Researcher: The target is a SnoaL-like domain-containing protein from Cyclobacterium, with this sequence: METKQQVFLKRLNEAFANSELEFILDAVTDDIQWTIVGDRVISGKEPFAKSLREMASPQPMKLEIRHMVTHGREAVVEGSMISPEGKNYSFCDIYSFNGFKDPKIKAMKSYVFEI

The starting minibinder is: DEAYERIMAAAGGDLRAALNMFFQYAVDRLLEVKRRHPPGSPERRRALRRVYREFLRISRRLLRRIEAAGDPELAAELLRRGARVYREYFRDLD

Folding the sequences together gives this model.
Amino acid sequence: METKQQVFLKRLNEAFANSELEFILDAVTDDIQWTIVGDRVISGKEPFAKSLREMASPQPMKLEIRHMVTHGREAVVEGSMISPEGKNYSFCDIYSFNGFKDPKIKAMKSYVFEI
Amino acid sequence: DEAYERIMAAAGGDLRAALNMFFQYAVDRLLEVKRRHPPGSPERRRALRRVYREFLRISRRLLRRIEAAGDPELAAELLRRGARVYREYFRDLD
């Protein structure tokens, strides 16, 4: 049986795969910090939104979630996304939430590789 | 409506792409209002009302186009995502 946090994280990753940017933006705090390991750190909601637009695919990506671990205010989601062009990306994302009631993501750390 | 026409042209006949581009446009308009006007100001409230009216106009045109194409799942997605945007950004304007 999935917890509310697990349901939310599945929905969030579906929103990433489908470029549902309004959902993603509502899910994060104004001071969101997104660390893309080996690349850059994105701080604040406006730079976060800009980066989402630049990365968005007009067509859905195929999402597979392989592992999901939740504990307290932290979570890990691991899986893959296949682009419409057939490129396969493996990802592991670590989330930190701002609290328990109607929580929003305050920090995201992404390990993402084309394979 | 110039924004609608730009979205439809950029989508090249792909209604899912048009749907996603519409919500990207809506997010951009909302962030611009928040950037330009302080929270709780009458100016922000007036700007949000203008954005909402535009949002409704474009969504109605897009919905009609999706319905004409016979895609009830995409129409339902437009309505679901639109209802979320209304709840998060526009409900308290009334």

All structures and binding effects here are predicted by computation, not measured in a laboratory.

What happens when the binder takes p.Gln24His in helix 2 and p.Glu77Ala in helix 4?

Modeller: The modelled interface improves greatly, and this variant becomes the template. Gln24 rests against target Leu21. Histidine keeps that contact, hydrogen-bonds to the backbone of target Ser19, and meets target Arg53 through packing and a backbone hydrogen bond. Ala77 removes a negative charge near target Glu20, probably easing repulsion. Elsewhere, binder Asn20 and Met21 pick up target Pro58, while binder Tyr89 loses its hydrogen bond to target Asp26. Either substitution could account for the gain.

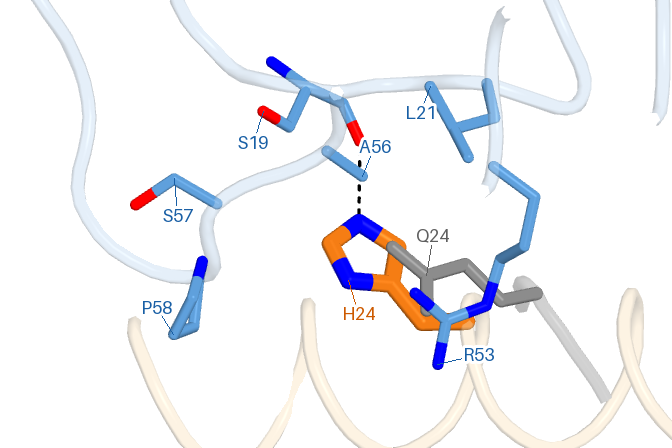
Position 24 in p.Gln24His, with the old side chain gray, the new one orange and target residues, including Ser19, Leu21 and Arg53, blue. In every panel, a dashed line is a polar contact in that particular model; the description keeps to bonds found in a majority of the models.

Researcher: What about p.Phe23Met with p.Arg80Gln?

Modeller: They are predicted to destabilize the complex, so the template stays. Methionine lies against target Glu22 as the phenylalanine does, though a flexible chain may cover it less well than a flat ring. Gln80 removes a positive charge near target Arg11 but finds no lasting partner. The contacts don't clearly explain the decline.

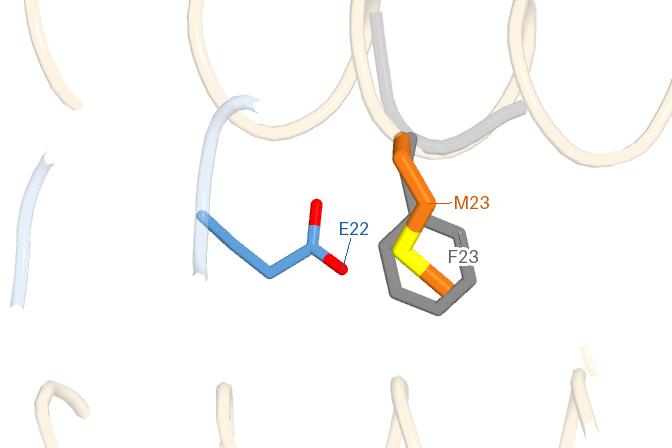
The p.Phe23Met substitution beside target Glu22.

Researcher: And p.Asn20Trp with p.His24Trp, both in helix 2?

Modeller: The modelled interface deteriorates sharply, and the binder can't be placed with confidence. In the template, Asn20 hydrogen-bonds to the backbone of target Asn18 and Pro58, and His24 to that of target Ser19. Tryptophan is much larger than either and may not fit so close to the target's main chain.

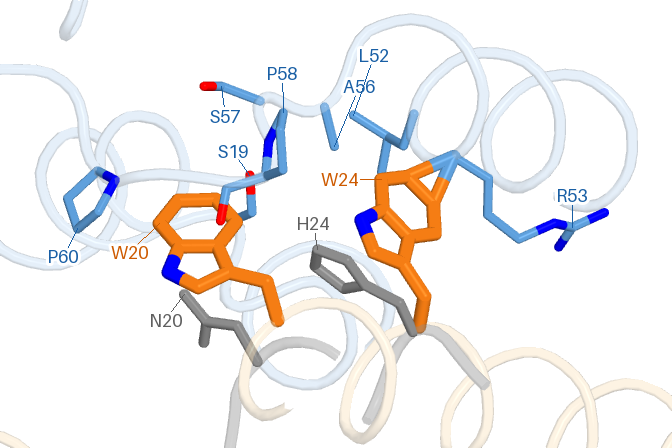
The p.Asn20Trp and p.His24Trp substitutions, with target residues including Ser19, Arg53 and Pro58.

Researcher: How do p.Met21Leu and p.Val27Leu fare in the same helix?

Modeller: They are predicted to stabilize the complex, and both enter the template. Binder Leu21 sits on target Pro58 just as methionine does. Position 27 changes more: valine touches target Arg53, whereas leucine reaches target Leu21 and Leu25. A longer nonpolar side chain plausibly buries this hydrophobic patch better, although the substitutions aren't tested separately.

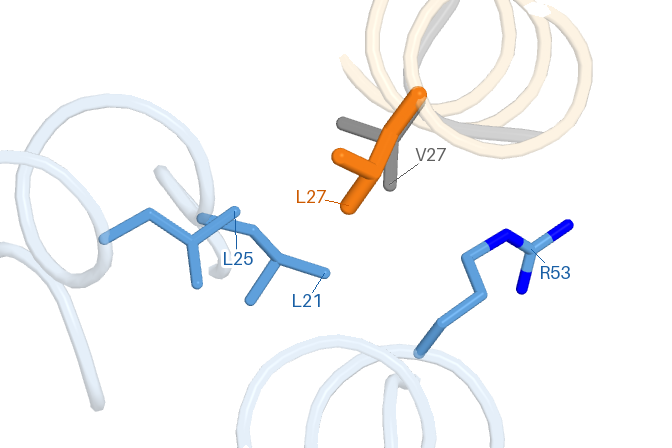
The p.Val27Leu substitution among target Leu21, Leu25 and Arg53.

Researcher: What follows from p.Leu27Gly with p.Lys34Phe?

Modeller: A large deterioration of the modelled interface, with no reliable pose. Glycine has no side chain to cover target Leu21 and Leu25, and it tends to weaken helices. Binder Lys34 has no persistent target contact to lose, so I suspect the glycine, without being able to clear the phenylalanine.

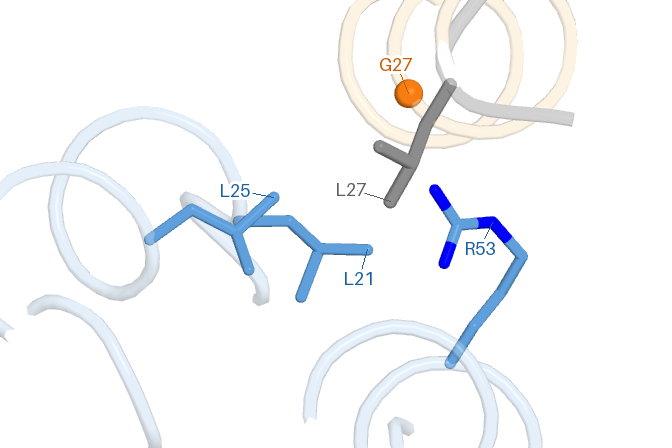
The p.Leu27Gly substitution, with target Leu21, Leu25 and Arg53.

Researcher: Take p.His24Asp together with p.Tyr89Met.

Modeller: That pair is predicted to destabilize the complex severely, leaving the binder's position uncertain. Aspartate is short and charged, and probably can't reproduce the way His24 spans target Ser19, Leu21 and Arg53. Binder Tyr89 only grazes target Leu25, so less contact is at stake there.

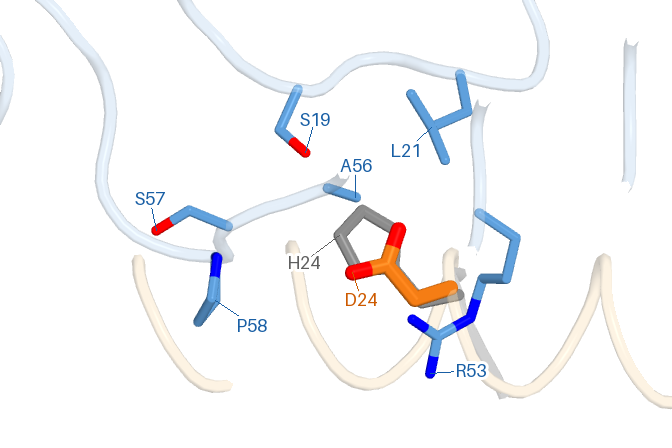
The p.His24Asp variant overlaid on the template's pose, near target Ser19, Leu21 and Arg53.

Researcher: What does p.Glu88Leu do on its own, in helix 4?

Modeller: The modelled interface improves, and Leu88 is carried forward. Glu88 lies against target Asp26, putting like charges together. Leucine keeps the packing without the charge, so relief of repulsion is the likely reason. The gain comes even though binder Arg80 loses a salt bridge to target Glu20 and binder His24 gives up part of its hydrogen bonding to target Ser19.

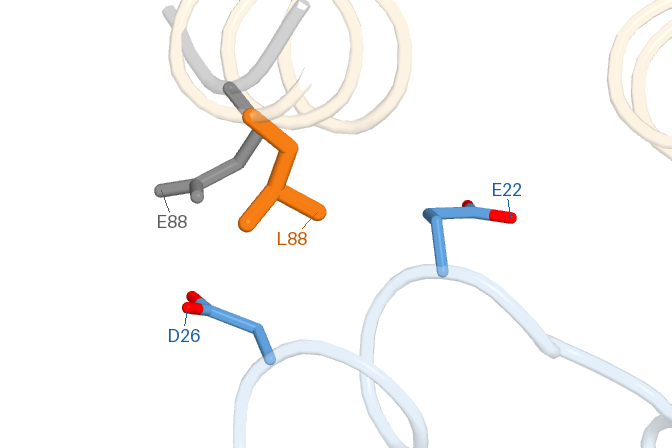
The p.Glu88Leu substitution near target Glu22 and Asp26.

Researcher: And p.Leu21Met with p.Val85Asn?

Modeller: The modelled interface is essentially unchanged, so the template stands. Methionine takes over leucine's contact with target Pro58. Binder Val85 packs against target Glu22, which asparagine only brushes. Meanwhile binder Asp14 gains a hydrogen bond to target Gln59, and binder His24 touches target Ala56. Small gains and losses may cancel.

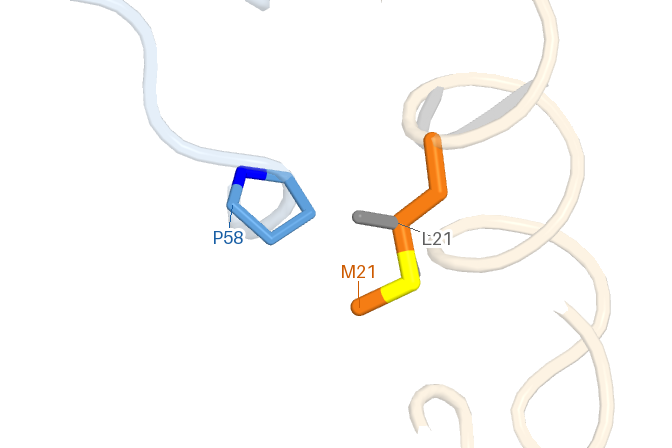
The p.Leu21Met substitution against target Pro58.

Researcher: How about p.Lys34His with p.Leu88Asn?

Modeller: Predicted stability stays about level, and neither is adopted. Lysine and histidine at position 34 both make only glancing contact with target Glu46. Asn88 exchanges leucine's packing on target Asp26 for a hydrogen bond to it. This suggests that position 88 needn't be hydrophobic, and that shedding the negative charge is what matters.

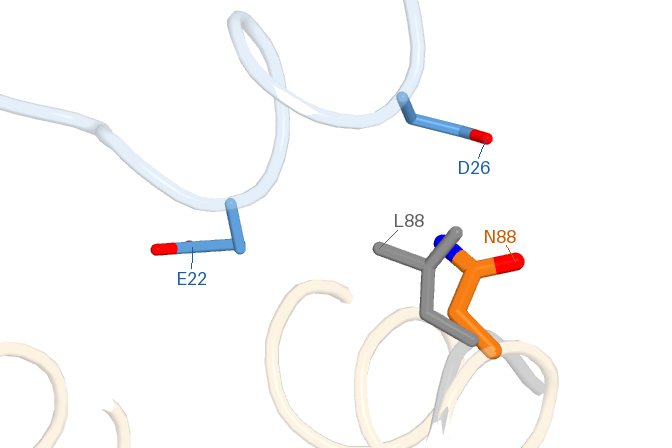
The p.Leu88Asn substitution, with target Glu22 and Asp26.

Researcher: What comes of p.Phe23Tyr and p.Leu31Gln in helix 2?

Modeller: The modelled interface deteriorates badly, and no dependable pose emerges. Binder Phe23 lies on target Glu22, where an added hydroxyl may lack room or a partner. Binder Leu31 just skims target Ala49 and Lys50, but a polar replacement could disturb the binder's own packing. Both explanations are tentative.

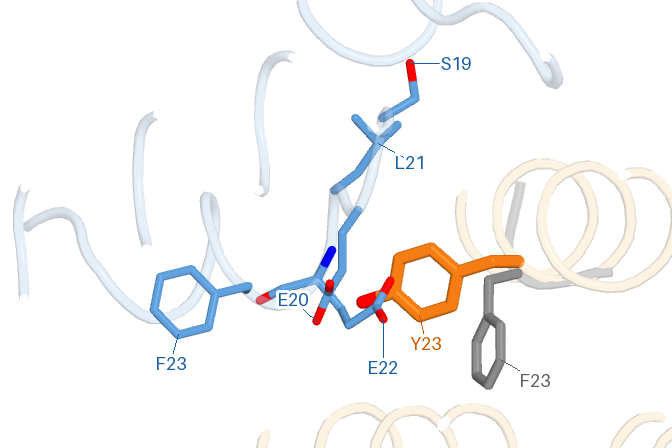
The p.Phe23Tyr variant superimposed on the template's pose, beside target Ser19 through Phe23.

Researcher: What about p.Arg81Lys alone, in helix 4?

Modeller: It is predicted to destabilize the complex strongly, and the binder has no convincing placement. Arg81 packs against target Glu20 and Glu22 and forms a salt bridge with Glu22. Lysine is also positive, so charge alone appears insufficient. Arginine's longer reach and flat guanidinium group, which can donate hydrogen bonds in several directions, probably suit this acidic spot.

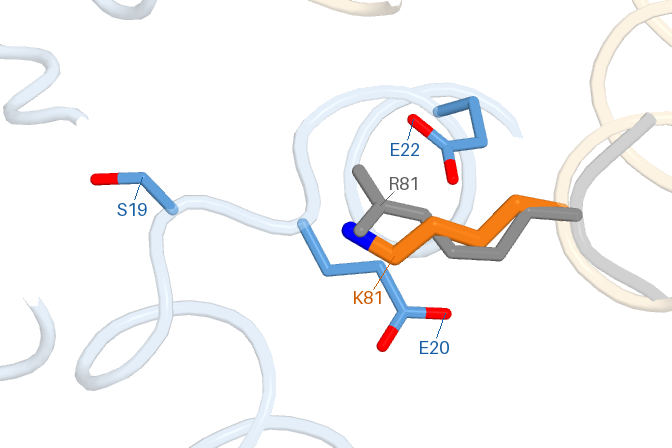
The p.Arg81Lys variant placed on the template's pose, with target Ser19, Glu20 and Glu22.

Researcher: And p.Arg84Tyr with p.Arg87Val, further along that helix?

Modeller: Here the modelled interface deteriorates greatly. In the template, both arginines form salt bridges with target Asp26. Tyr84 preserves the packing on target Glu22, Phe23 and Asp26, but offers Asp26 only a neutral hydrogen bond, and Val87 makes no stable contact. New packing by binder Arg16, Ala17 and Asn20 doesn't compensate. I infer that Asp26 favors a positive partner, though I can't say which arginine matters more.

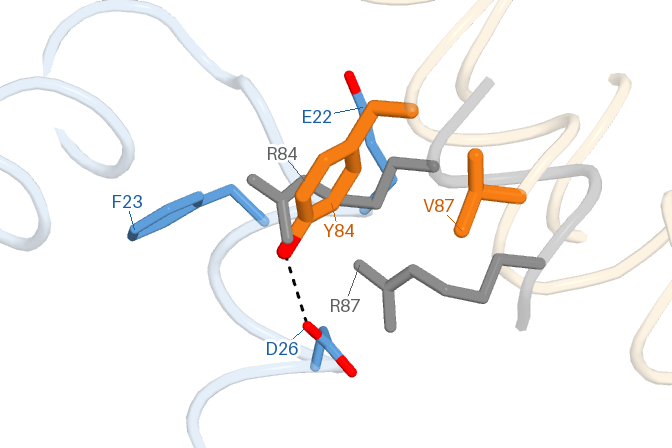
The p.Arg84Tyr and p.Arg87Val substitutions facing target Glu22, Phe23 and Asp26.

Researcher: What is the prediction for p.Leu27Trp with p.Leu88His?

Modeller: They are expected to destabilize the complex markedly. Trp27 keeps target Leu25 and Arg53 and reaches Ala49, but loses target Leu21. His88 packs and hydrogen-bonds with target Asp26, which looks harmless. However, binder Phe23 leaves target Glu22, binder His24 loses its backbone hydrogen bond with target Arg53, and binder Arg87 loses its salt bridge, although binder Arg81 gains one with target Glu20. The bulky tryptophan may be shifting the whole fit.

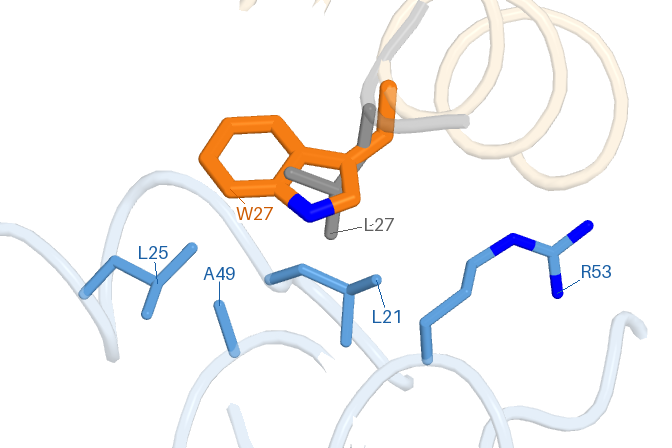
The p.Leu27Trp substitution among target Leu21, Leu25, Ala49 and Arg53.

Researcher: How does p.Leu21Met do when paired with p.Tyr89Phe?

Modeller: The modelled interface neither improves nor deteriorates appreciably, and the template is retained. Methionine again rests on target Pro58. Phe89, like tyrosine, hardly reaches target Leu25, so the hydroxyl seems dispensable. The similar showing of methionine and leucine at 21 also hints that Leu27 supplies the earlier gain.

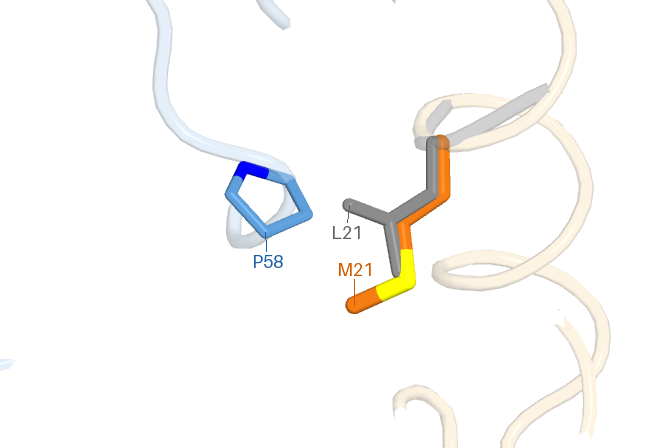
Target Pro58 beside the p.Leu21Met substitution.

Researcher: And p.Asp14Leu, in a binder loop, with p.His24Tyr?

Modeller: The predicted destabilization is large, with no trustworthy pose. Asp14 makes only marginal contact with target Gln59, though it could help shape its own loop. Tyrosine is aromatic like His24, but it is longer and lacks the ring nitrogens, so it may be unable to bond to the backbone of target Ser19 while fitting against Leu21 and Arg53.

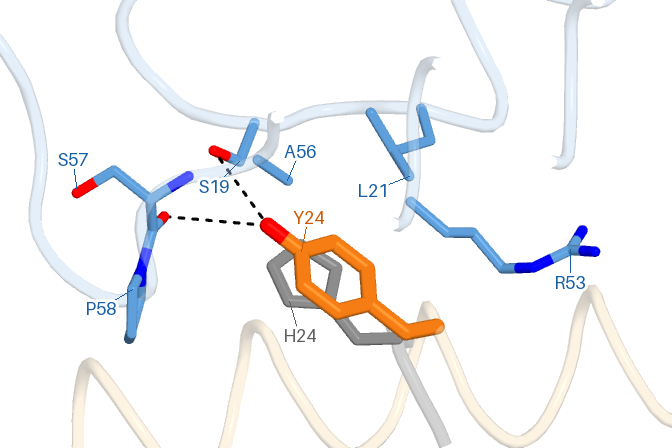
The p.His24Tyr substitution, with target residues including Ser19, Leu21 and Arg53.

Researcher: What happens with p.His24Gln and p.Arg84Glu?

Modeller: The modelled interface deteriorates steeply. Gln24, the starting residue, keeps target Leu21 but loses Ser19 and Arg53. Glu84 gives up arginine's packing and its salt bridge with target Asp26. It pairs with target Arg11 instead, but sits near the like charges of target Glu20 and Glu22. Binder positions 21 and 27 also lose target Pro58 and Arg53 respectively, and new contacts from binder Leu31, Arg35 and Tyr89 don't make up the difference. Both substitutions plausibly contribute.

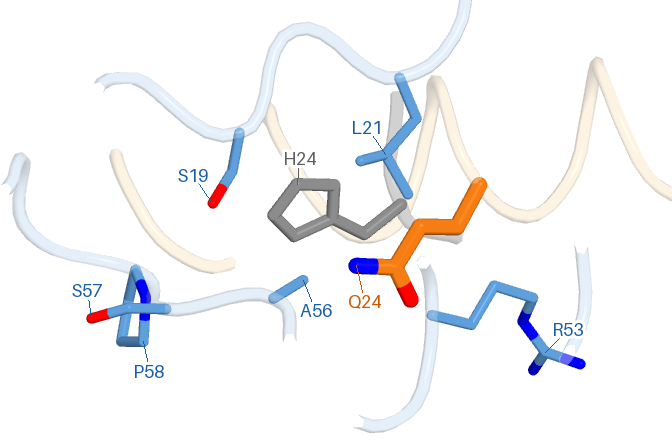
The p.His24Gln substitution near target Ser19, Leu21, Arg53 and Pro58.

Researcher: What about p.Leu21Ile with p.Arg81Asp?

Modeller: They are predicted to destabilize the complex heavily, and the pose becomes indeterminate. Aspartate replaces the salt bridge to target Glu22 with a short, negative side chain that would face Glu20 and Glu22. Since even lysine is poorly tolerated at 81, this could be enough, and the effect of isoleucine near target Pro58 remains unknown.

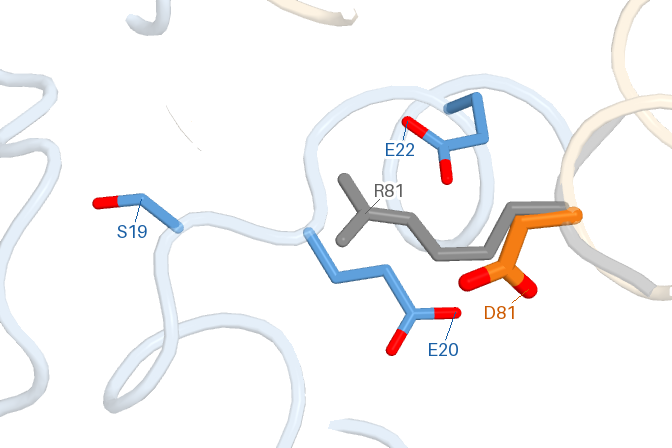
The p.Arg81Asp variant overlaid on the template's pose, with target Ser19, Glu20 and Glu22.

Researcher: Which design comes out best overall?

Modeller: The template carrying p.Met21Leu, p.Gln24His, p.Val27Leu, p.Glu77Ala and p.Glu88Leu. Its modelled interface is greatly improved over the start and is predicted with confidence. Its sequence is: DEAYERIMAAAGGDLRAALNLFFHYALDRLLEVKRRHPPGSPERRRALRRVYREFLRISRRLLRRIEAAGDPELAAALLRRGARVYRLYFRDLD

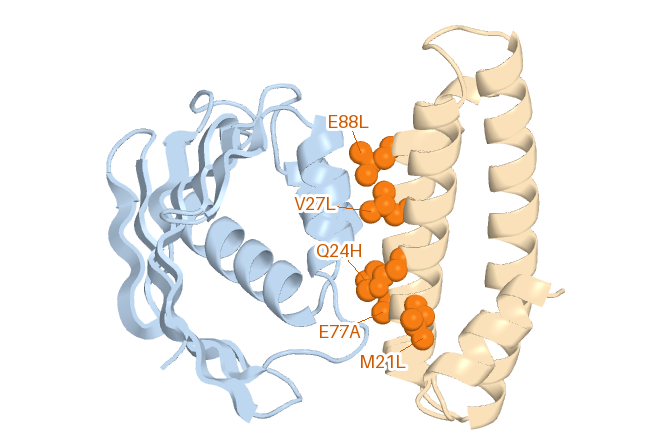
The whole final complex, with the target pale blue, the binder pale orange and the side chains that differ from the start as orange spheres.

Researcher: So what does this target want from a binder?

Modeller: The predictions favor a close fit from helix 2. Binder His24 links target Ser19, Leu21 and Arg53, and a medium-sized nonpolar residue, Leu27, covers target Leu21 and Leu25. Around them, binder Asn20 bonds to the target's backbone, Phe23 lies on target Glu22, and Asp28 forms a salt bridge with target Arg53. Leucine or methionine at 21 serves for target Pro58.

From helix 4, they favor arginines at 81, 84 and 87 facing the acidic surface of target Glu20, Glu22 and Asp26. The evidence is clearest at 81, where lysine is no replacement. Position 88 does well with uncharged leucine or asparagine.

The predictions argue against negative charges facing that acidic surface, against replacing His24, and against glycine or tryptophan at 27. Most of these cautions come from paired substitutions, so the role of each individual residue is an inference.